Student: Which surface of the target does this antibody Fv cover?

Tutor: The target is PRTRC system protein C from Lentisphaerota. The heavy chain covers a hydrophobic, partly helical patch and a neighbouring acidic loop, while the light chain reaches a strand bearing basic residues. All structures and binding outcomes here come from computation, not experiment.

Student: These are the starting sequences, numbered sequentially along each chain rather than by an antibody scheme.

Target: MSSENTNTPAKRTFRFNGMVLDDPDPNMTPEKVLEFYTPLHAELNNSVIKGPSIGADGTKTYKIEVKIGDNN

Starting antibody: VH: QVQLVQSGAEVKKPGASVKVSCKAFGYTFTDYYIHWVRQAPGQGLEWVGWIIPALDYARYAQKFQGRVTMTRDTSISTAYMELSRLRSDDTAVYYCARQLIFSNPPKMSWGQGTMVTVSS VL: DIQMTQSPSSVSASVGDRVTIACQASQYIEDLLNWYQQRPGKAPQLLIYAADSLQSGVPSRFSGSGSGTDFTLTINSLQPEDFATYYCQQLIFAPFTFGGGTKLEIK

Predicted complex (target, then binder):
Amino acid sequence: MSSENTNTPAKRTFRFNGMVLDDPDPNMTPEKVLEFYTPLHAELNNSVIKGPSIGADGTKTYKIEVKIGDNN
Amino acid sequence: QVQLVQSGAEVKKPGASVKVSCKAFGYTFTDYYIHWVRQAPGQGLEWVGWIIPALDYARYAQKFQGRVTMTRDTSISTAYMELSRLRSDDTAVYYCARQLIFSNPPKMSWGQGTMVTVSS
Amino acid sequence: DIQMTQSPSSVSASVGDRVTIACQASQYIEDLLNWYQQRPGKAPQLLIYAADSLQSGVPSRFSGSGSGTDFTLTINSLQPEDFATYYCQQLIFAPFTFGGGTKLEIK
């Protein structure tokens, strides 16, 4: 535990299409992280965040899923 | 045909700054992270930081925080790394490397490296 | 920061040998590990991503395995062009740290 700690959030990962996305700022909400990546990949505008699921080491995993069918 | 071409070798005195460029060819510059990695003579690889060119957003390893700035100019598909307050242990080859955002395989490509020598 | 420990730091081997290089992470990194080959005087090149997936164009004598914290690169039937330094790198949390390297020398 370091110097605490306002900047010692629980570890988390973000997944899109099975890929891990780097967490740009541990203090961002998951919704802000999604918003952060949207300019890179426009289909994220039609996506939702699921989770978190908690891994054995306590890591939170959020999944970003594109809404299927809405864009056909 | 994909190529990252870096600027030429630099010799600097302690306390100076250096700015290394990395020009991208043959791919869509804004679809990739650009990593900066250095390697001191006879030593291993050390991650310095990365930039997301499309967002003009950079993140640095803590040991370089406050001395390194990573920028880019998307109109010429070029990334830059500037390291200030140089000291002799900053002597290294500095590489840029691309990594595809949101995908495997990561489509990694590396620049040829830029030797930066800091000597008094 | 996640420390990546490679072993051995160097190995001497003959053409045709099987060589195994280990990489251990100081915390769980899932399968988010790359292996690189670096020949003297050249930039590193990606060999394996996601712990066990071969990069396009890499000979099948290279293989990777492991997940979590313990990872292995194996070279089956070593060839003259394989004499280089090998690095692992974790890609789960910035800073995306590298192992210290394993130098593979011909006997």
């Amino acid at each position: 535990m370091s110097s605490e700690n306002t900047n010692t959030p629980a570890k988390r990962t973000f997944r899109f299409n099975g890929m891990v996305l780097d967490d740009p700022d541990p203090n961002m909400t998951p919704e802000k992280v999604l918003e952060f990546y949207t300019p890179l990949h426009a289909e994220l505008n039609n996506s939702v965040i699921k989770g978190p699921s908690i891994g054995a080491d306590g890591t939170k995993t959020y999944k970003i899923e594109v809404k299927i069918g809405d864009n056909n | 045909q994909v190529q990252l071409v870096q600027s030429g070798a630099e010799v600097k005195k302690p306390g100076a700054s250096v700015k290394v460029s990395c020009k991208a060819f043959g791919y869509t510059f804004t679809d990739y992270y650009i990593h900066w990695v250095r390697q001191a003579p006879g030593q291993g690889l050390e991650w310095v930081g990365w930039i997301i060119p499309a967002l003009d957003y950079a993140r640095y390893a803590q040991k370089f925080q406050g001395r390194v700035t990573m920028t880019r100019d998307t109109s010429i598909s070029t990334a830059y790394m500037e390291l200030s307050r140089l000291r002799s242990d900053d002597t290294a080859v500095y590489y840029c490397a691309r990594q595809l955002i949101f995908s495997n395989p990561p489509k990694m490509s590396w620049g040829q490296g830029t030797m930066v020598t800091v000597s008094s | 920061d996640i420390q990546m420990t490679q072993s051995p730091s160097s190995v001497s081997a003959s053409v045709g040998d099987r060589v195994t290089i280990a990489c251990q992470a100081s915390q769980y990194i899932e399968d988010l590990l790359n292996w690189y080959q670096q020949r003297p005087g050249k930039a590193p090149q990606l060999l394996i991503y996601a712990a066990d997936s071969l990069q396009s164009g890499v000979p099948s004598r290279f293989s990777g395995s492991g997940s979590g914290t313990d990872f292995t690169l194996t070279i089956n039937s070593l060839q003259p062009e394989d004499f280089a330094t090998y690095y692992c790198q974790q890609l789960i949390f910035a800073p995306f740290t590298f192992g210290g390297g394993t130098k593979l020398e011909i006997k």

Each step edits the template, our best design so far. Which binds more tightly, the start or heavy-chain Y33D+F102Y with light-chain F93S?

Tutor: The start, by a wide predicted margin. There, heavy-chain F102 nestles among target F16, L21, Y37, L40, H41 and L44, heavy-chain Y33 grazes target D22 and Y37, and light-chain F93 rests on target K11 and T13. The variant cannot be placed reliably. A hydroxyl in a greasy pocket or an acid near D22 may be responsible.

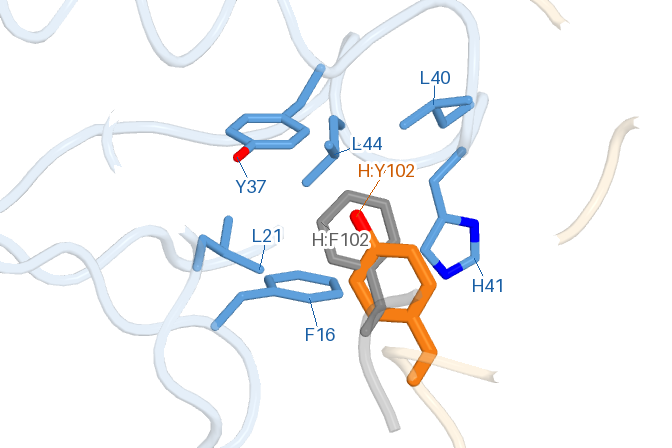
Heavy-chain F102Y is overlaid on the earlier pose, old side chain gray and new orange, with target F16, L21, Y37, L40, H41 and L44 in blue. In every panel, a dashed line is a polar contact in that particular model; the discussion ignores those that don't recur across predictions.

Student: Judge light-chain F96Y: does binding drop?

Tutor: No, predicted binding climbs, and this becomes the template. The ring still lies against target D22, and its new hydroxyl donates a hydrogen bond to that residue. Heavy-chain Y33 also gains hydrogen bonds to target Y37 and the D22 backbone, although heavy-chain I101 loses contact with target L40.

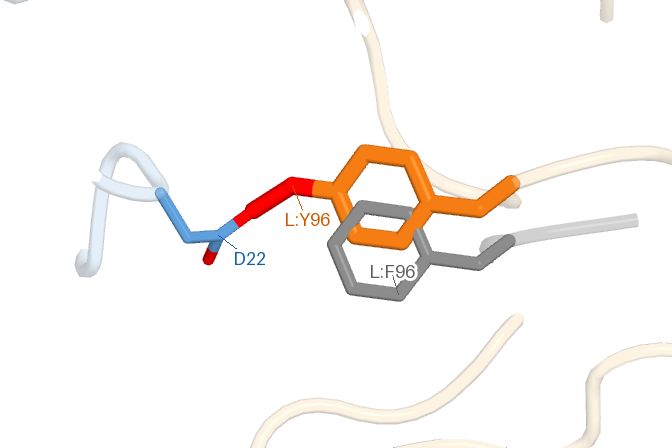
Light-chain F96Y is shown beside target D22.

Student: What happens with heavy-chain Y33N and light-chain E30D?

Tutor: Modelled binding gets much weaker. Light-chain D30 keeps the salt bridge to target R15, but heavy-chain N33 loses the tyrosine's bonds to target D22 and Y37, and light-chain Y96 stops packing against D22. The asparagine, probably too short to reach, is the likelier cause.

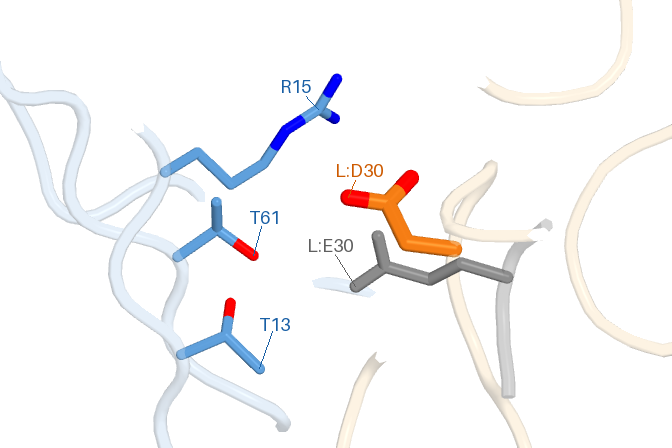
Light-chain E30D is shown with target T13, R15 and T61.

Student: Compare heavy-chain I52L+R59Q+F102W with the template: which binds more tightly?

Tutor: The template is predicted to, by far, and the variant has no dependable pose. Glutamine cannot reproduce the salt bridge from heavy-chain R59 to target D22, and tryptophan may overfill the hydrophobic pocket, but neither effect is isolated.

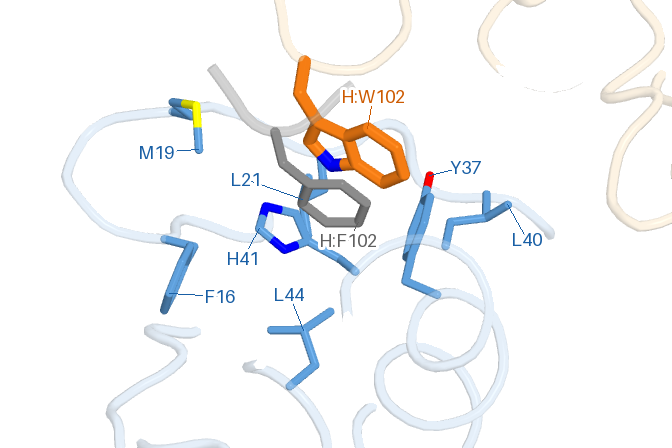
Heavy-chain F102W appears with target F16, M19, L21, Y37, L40, H41 and L44.

Student: Does binding drop with light-chain L91P+A94S+Y96M?

Tutor: Yes, sharply in the prediction, and the binding geometry becomes uncertain. Light-chain L91 and A94 have no consistent target contact in the template, though proline could distort their loop. Methionine also lacks the hydroxyl that bonds to target D22.

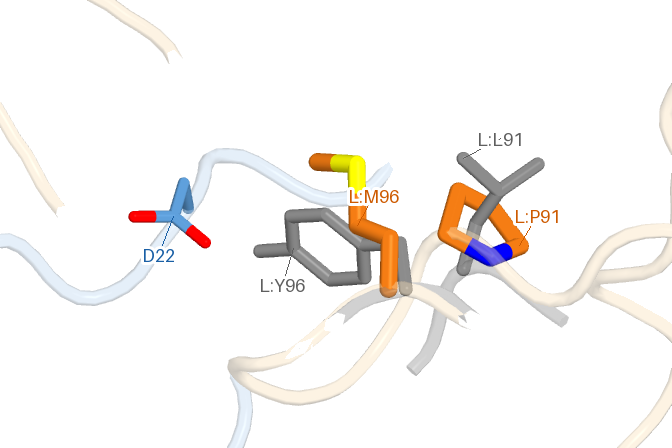
Light-chain L91P+Y96M is overlaid on the earlier pose near target D22.

Student: What if we go with heavy-chain I52L+A54R and light-chain F93M?

Tutor: Expected binding gets far weaker. Heavy-chain L52 still touches target F36 and L40, and heavy-chain R54 adds a hydrogen bond to the target P39 backbone. However, light-chain M93 keeps target K11 while losing R12 and T13, and heavy-chain Y33 lets go of target D22. Those losses may outweigh the new bond.

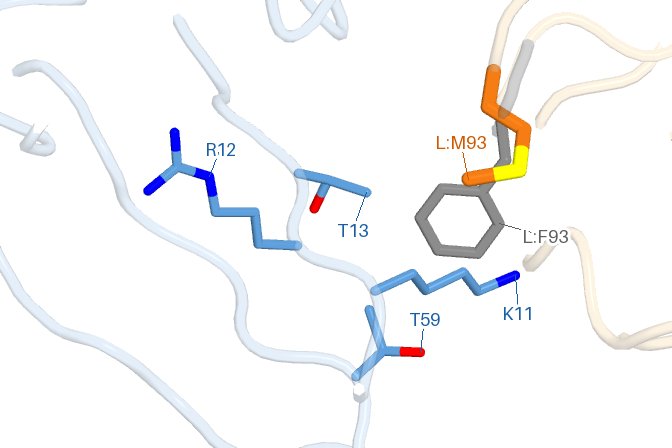
Light-chain F93M is shown with target K11, R12, T13 and T59.

Student: Which binds more tightly, heavy-chain S103G+P106R or the template?

Tutor: The variant is predicted to, so it becomes the template. Where proline has no lasting contact, heavy-chain R106 lies against target V20 and forms a salt bridge with D22. Heavy-chain position 103 only brushes target M19 either way. A positive charge plausibly suits this acidic loop, though glycine's flexibility may contribute.

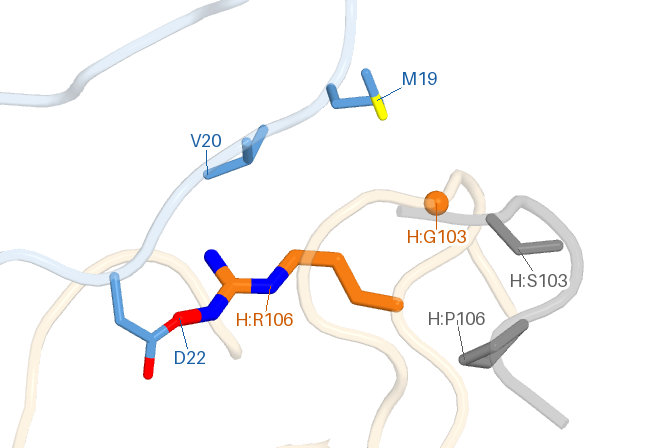
Heavy-chain S103G+P106R is shown with target M19, V20 and D22, the old binder overlaid on the new pose.

Student: Judge heavy-chain R106W with light-chain I92S+F93M: does binding drop?

Tutor: Yes, computed binding drops steeply. Tryptophan gives up the arginine's contacts with target V20 and D22. Light-chain S92 trades packing on target T13 for a hydrogen bond to K11, and light-chain M93 loses target R12, T13 and T59. New backbone hydrogen bonds from light-chain Y28 apparently cannot compensate.

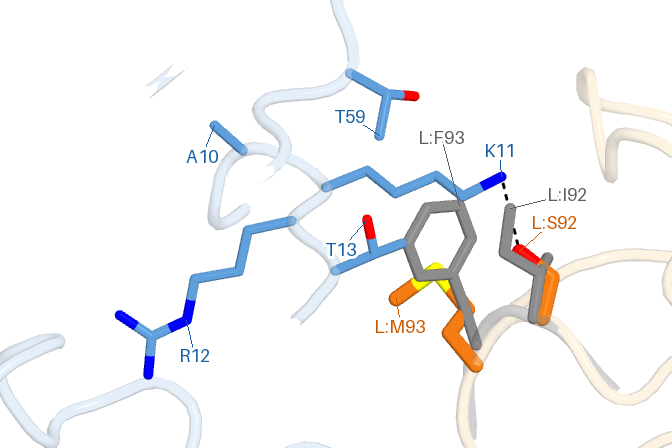
Light-chain I92S+F93M appears with target A10, K11, R12, T13 and T59.

Student: What happens with heavy-chain I52W and light-chain F93V?

Tutor: Predicted binding gets much weaker, with no trustworthy pose to inspect. In the template, heavy-chain I52 sits against target F36, where tryptophan may be too bulky. Valine also removes the light-chain ring lying along target K11, R12 and T13.

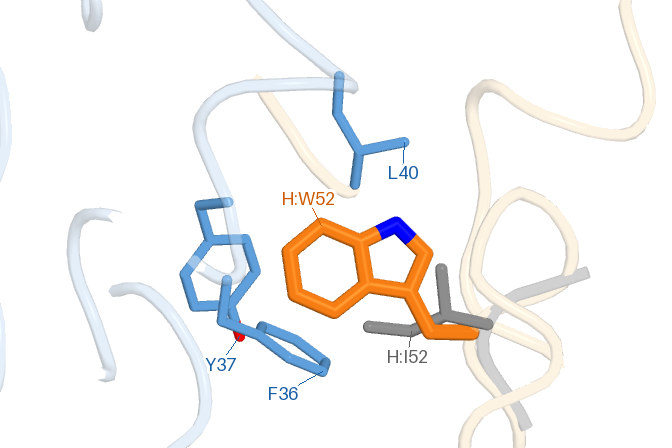
Heavy-chain I52W is overlaid on the earlier pose beside target F36, Y37 and L40.

Student: Compare light-chain Y28R with the template: which binds more tightly?

Tutor: Neither; their predictions look equivalent, so the template stays. Both side chains lean on target D57, and arginine forms no salt bridge despite the opposite charge.

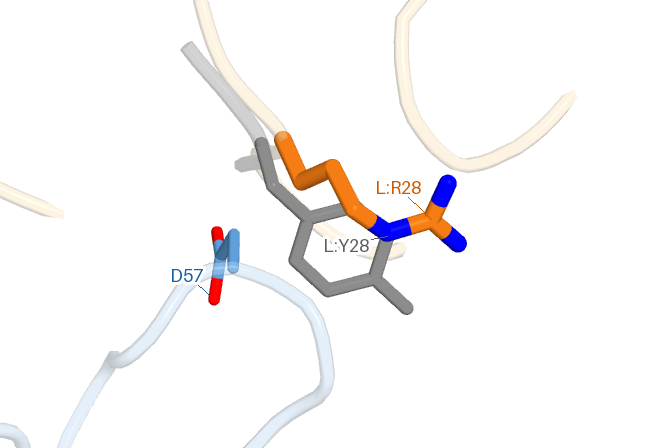
Light-chain Y28R is shown beside target D57.

Student: Does binding drop with heavy-chain Y57V+N104Y?

Tutor: Yes, modelled binding drops. Heavy-chain V57 retains target F36 but loses the tyrosine's packing and backbone hydrogen bond at P24. Heavy-chain R59 switches its bond from target D23 to P24, and heavy-chain Y104 only skims target G18 and M19, where asparagine packs against M19. Either edit could contribute.

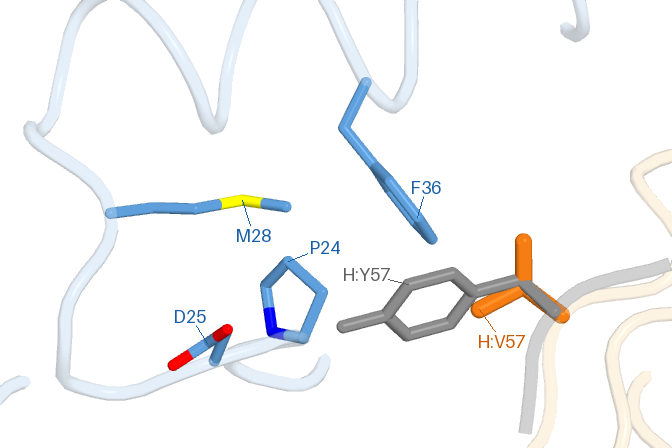
Heavy-chain Y57V appears with target P24, D25, M28 and F36.

Student: What if we go with heavy-chain F102L+G103Q and light-chain E30I?

Tutor: Binding is predicted to get far weaker, and the pose shifts. Heavy-chain L102 leaves the hydrophobic pocket and merely grazes target E43, while heavy-chain Q103 finds no stable partner. Light-chain I30 touches target T61 instead of pairing with R15, and heavy-chain Y33 loses its hydrogen bonds. Several anchors go together, so no single edit takes the blame.

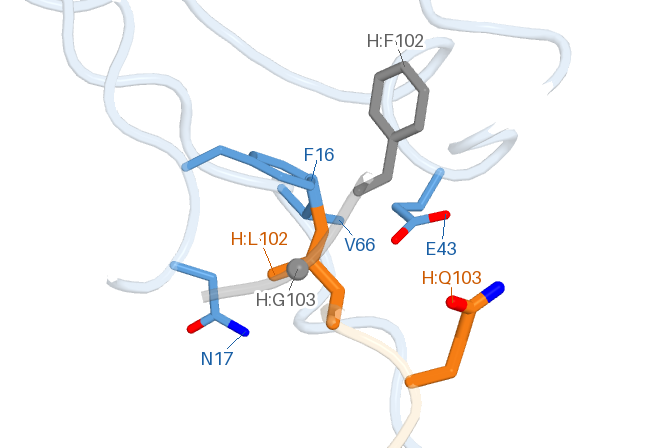
Heavy-chain F102L+G103Q is shown with target F16, N17, E43 and V66, the old binder overlaid on the new pose.

Student: Which binds more tightly, heavy-chain Y33F+R59Q or the template?

Tutor: The template, according to the prediction. Heavy-chain F33 still meets target D22 but lacks the hydroxyl that bonds to its backbone and to Y37. Heavy-chain Q59 loses the arginine's bond to the target D23 backbone. Packing alone seems a poor substitute here.

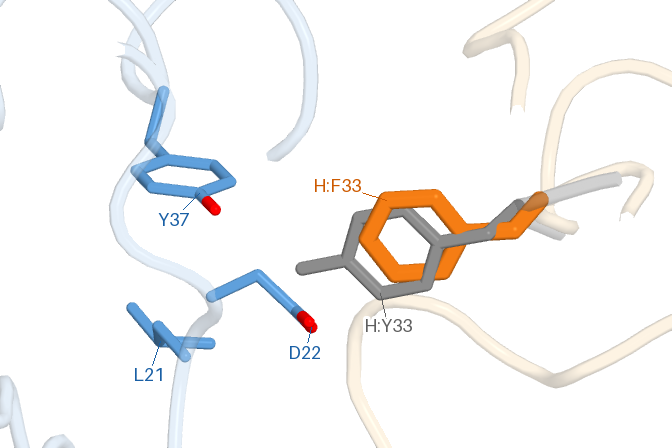
Heavy-chain Y33F is shown with target L21, D22 and Y37.

Student: Judge heavy-chain F29S+D31N+Q99K: does binding drop?

Tutor: No, computed binding climbs, making this the template. Unlike the aspartate, heavy-chain N31 rests on target L40 and hydrogen-bonds to its backbone, perhaps because an amide can donate. Heavy-chain S29 and K99 make no persistent target contact. Meanwhile heavy-chain R106 loses target V20 and D22, and heavy-chain N104 loses target M19, so contacts explain the gain only partly.

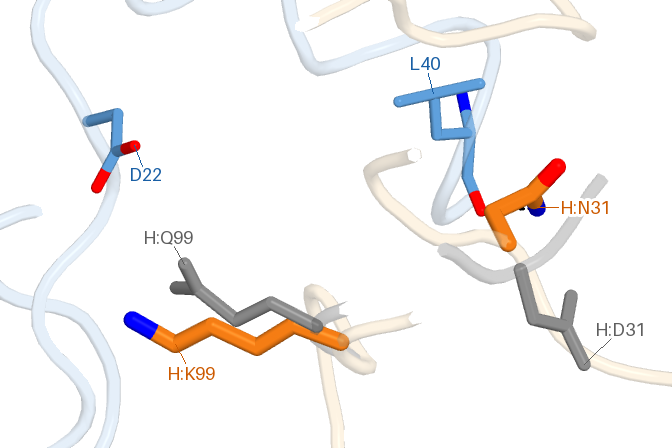
Heavy-chain D31N+Q99K appears with target D22 and L40.

Student: What happens with heavy-chain N31I?

Tutor: Nothing really; expected binding is roughly unchanged, and the template stays. Isoleucine keeps the packing against target L40 without the hydrogen bond, suggesting that this bond is dispensable.

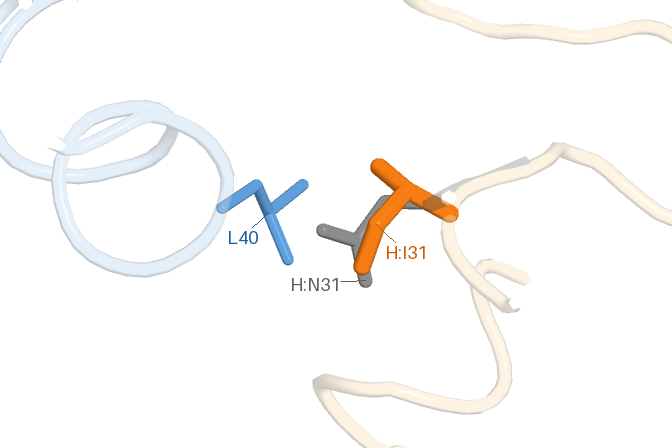
Heavy-chain N31I is shown beside target L40.

Student: Compare heavy-chain L55K plus light-chain F93D with the template: which binds more tightly?

Tutor: Neither; they are predicted to be about equal, so the template stays. Heavy-chain K55 loses target P39 but keeps F36 and L40, adding a bond to the F36 backbone. Light-chain D93 keeps target K11 and loses R12, while light-chain D31 gains a salt bridge to target R15. An acid may suit this basic stretch, or the edits may offset each other.

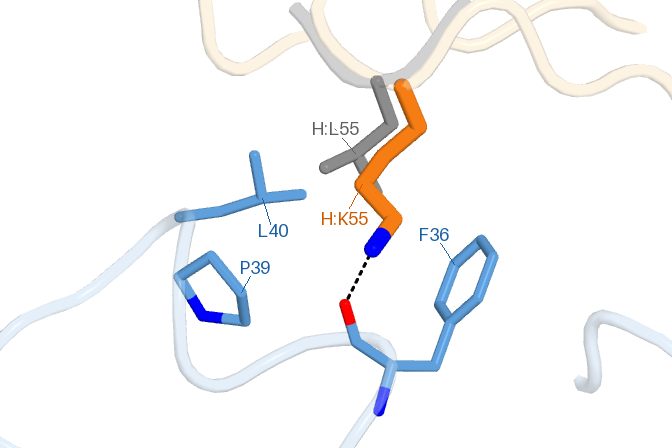
Heavy-chain L55K appears with target F36, P39 and L40.

Student: Which design comes out best overall?

Tutor: The one carrying light-chain F96Y and heavy-chain F29S+D31N+Q99K+S103G+P106R. It is predicted to bind far better than the start, with a confidently modelled interface.

Its sequence: VH: QVQLVQSGAEVKKPGASVKVSCKAFGYTSTNYYIHWVRQAPGQGLEWVGWIIPALDYARYAQKFQGRVTMTRDTSISTAYMELSRLRSDDTAVYYCARKLIFGNPRKMSWGQGTMVTVSS VL: DIQMTQSPSSVSASVGDRVTIACQASQYIEDLLNWYQQRPGKAPQLLIYAADSLQSGVPSRFSGSGSGTDFTLTINSLQPEDFATYYCQQLIFAPYTFGGGTKLEIK

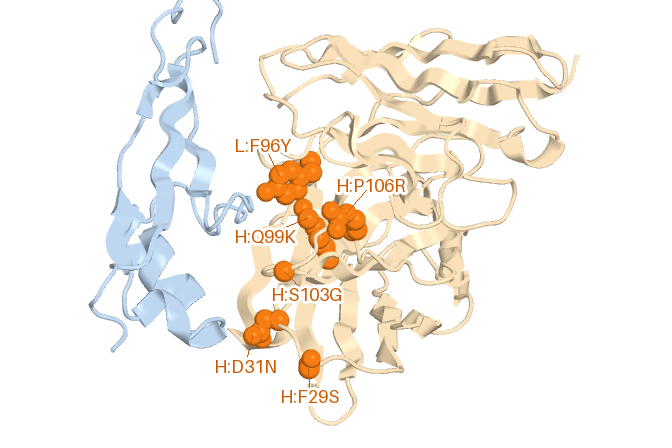
The whole final complex shows the target in pale blue and the binder in pale orange, with side chains that differ from the start as orange spheres.

Student: So what does this target want from a binder?

Tutor: The predictions favor tyrosines at light-chain 96 and heavy-chain 33, hydrogen-bonding around target D22; the former has the cleanest evidence. They also favor phenylalanine at heavy-chain 102 in the hydrophobic pocket, isoleucine at heavy-chain 52 against target F36, heavy-chain Y57 and R59 along the acidic loop's backbone, and an acid at light-chain 30 facing target R15. Those preferences are inferred from combined edits.

Both favorable heavy-chain steps add positive charge, although the salt bridge from heavy-chain R106 does not persist. Heavy-chain 31 accepts asparagine or isoleucine against target L40, and light-chain 28 accepts tyrosine or arginine. Light-chain F93 changes in several poor variants, yet aspartate is tolerated alongside heavy-chain L55K, so that ring appears replaceable. The predictions argue against combinations that resize the pocket phenylalanine, crowd target F36 or strip the tyrosine hydroxyls around target D22.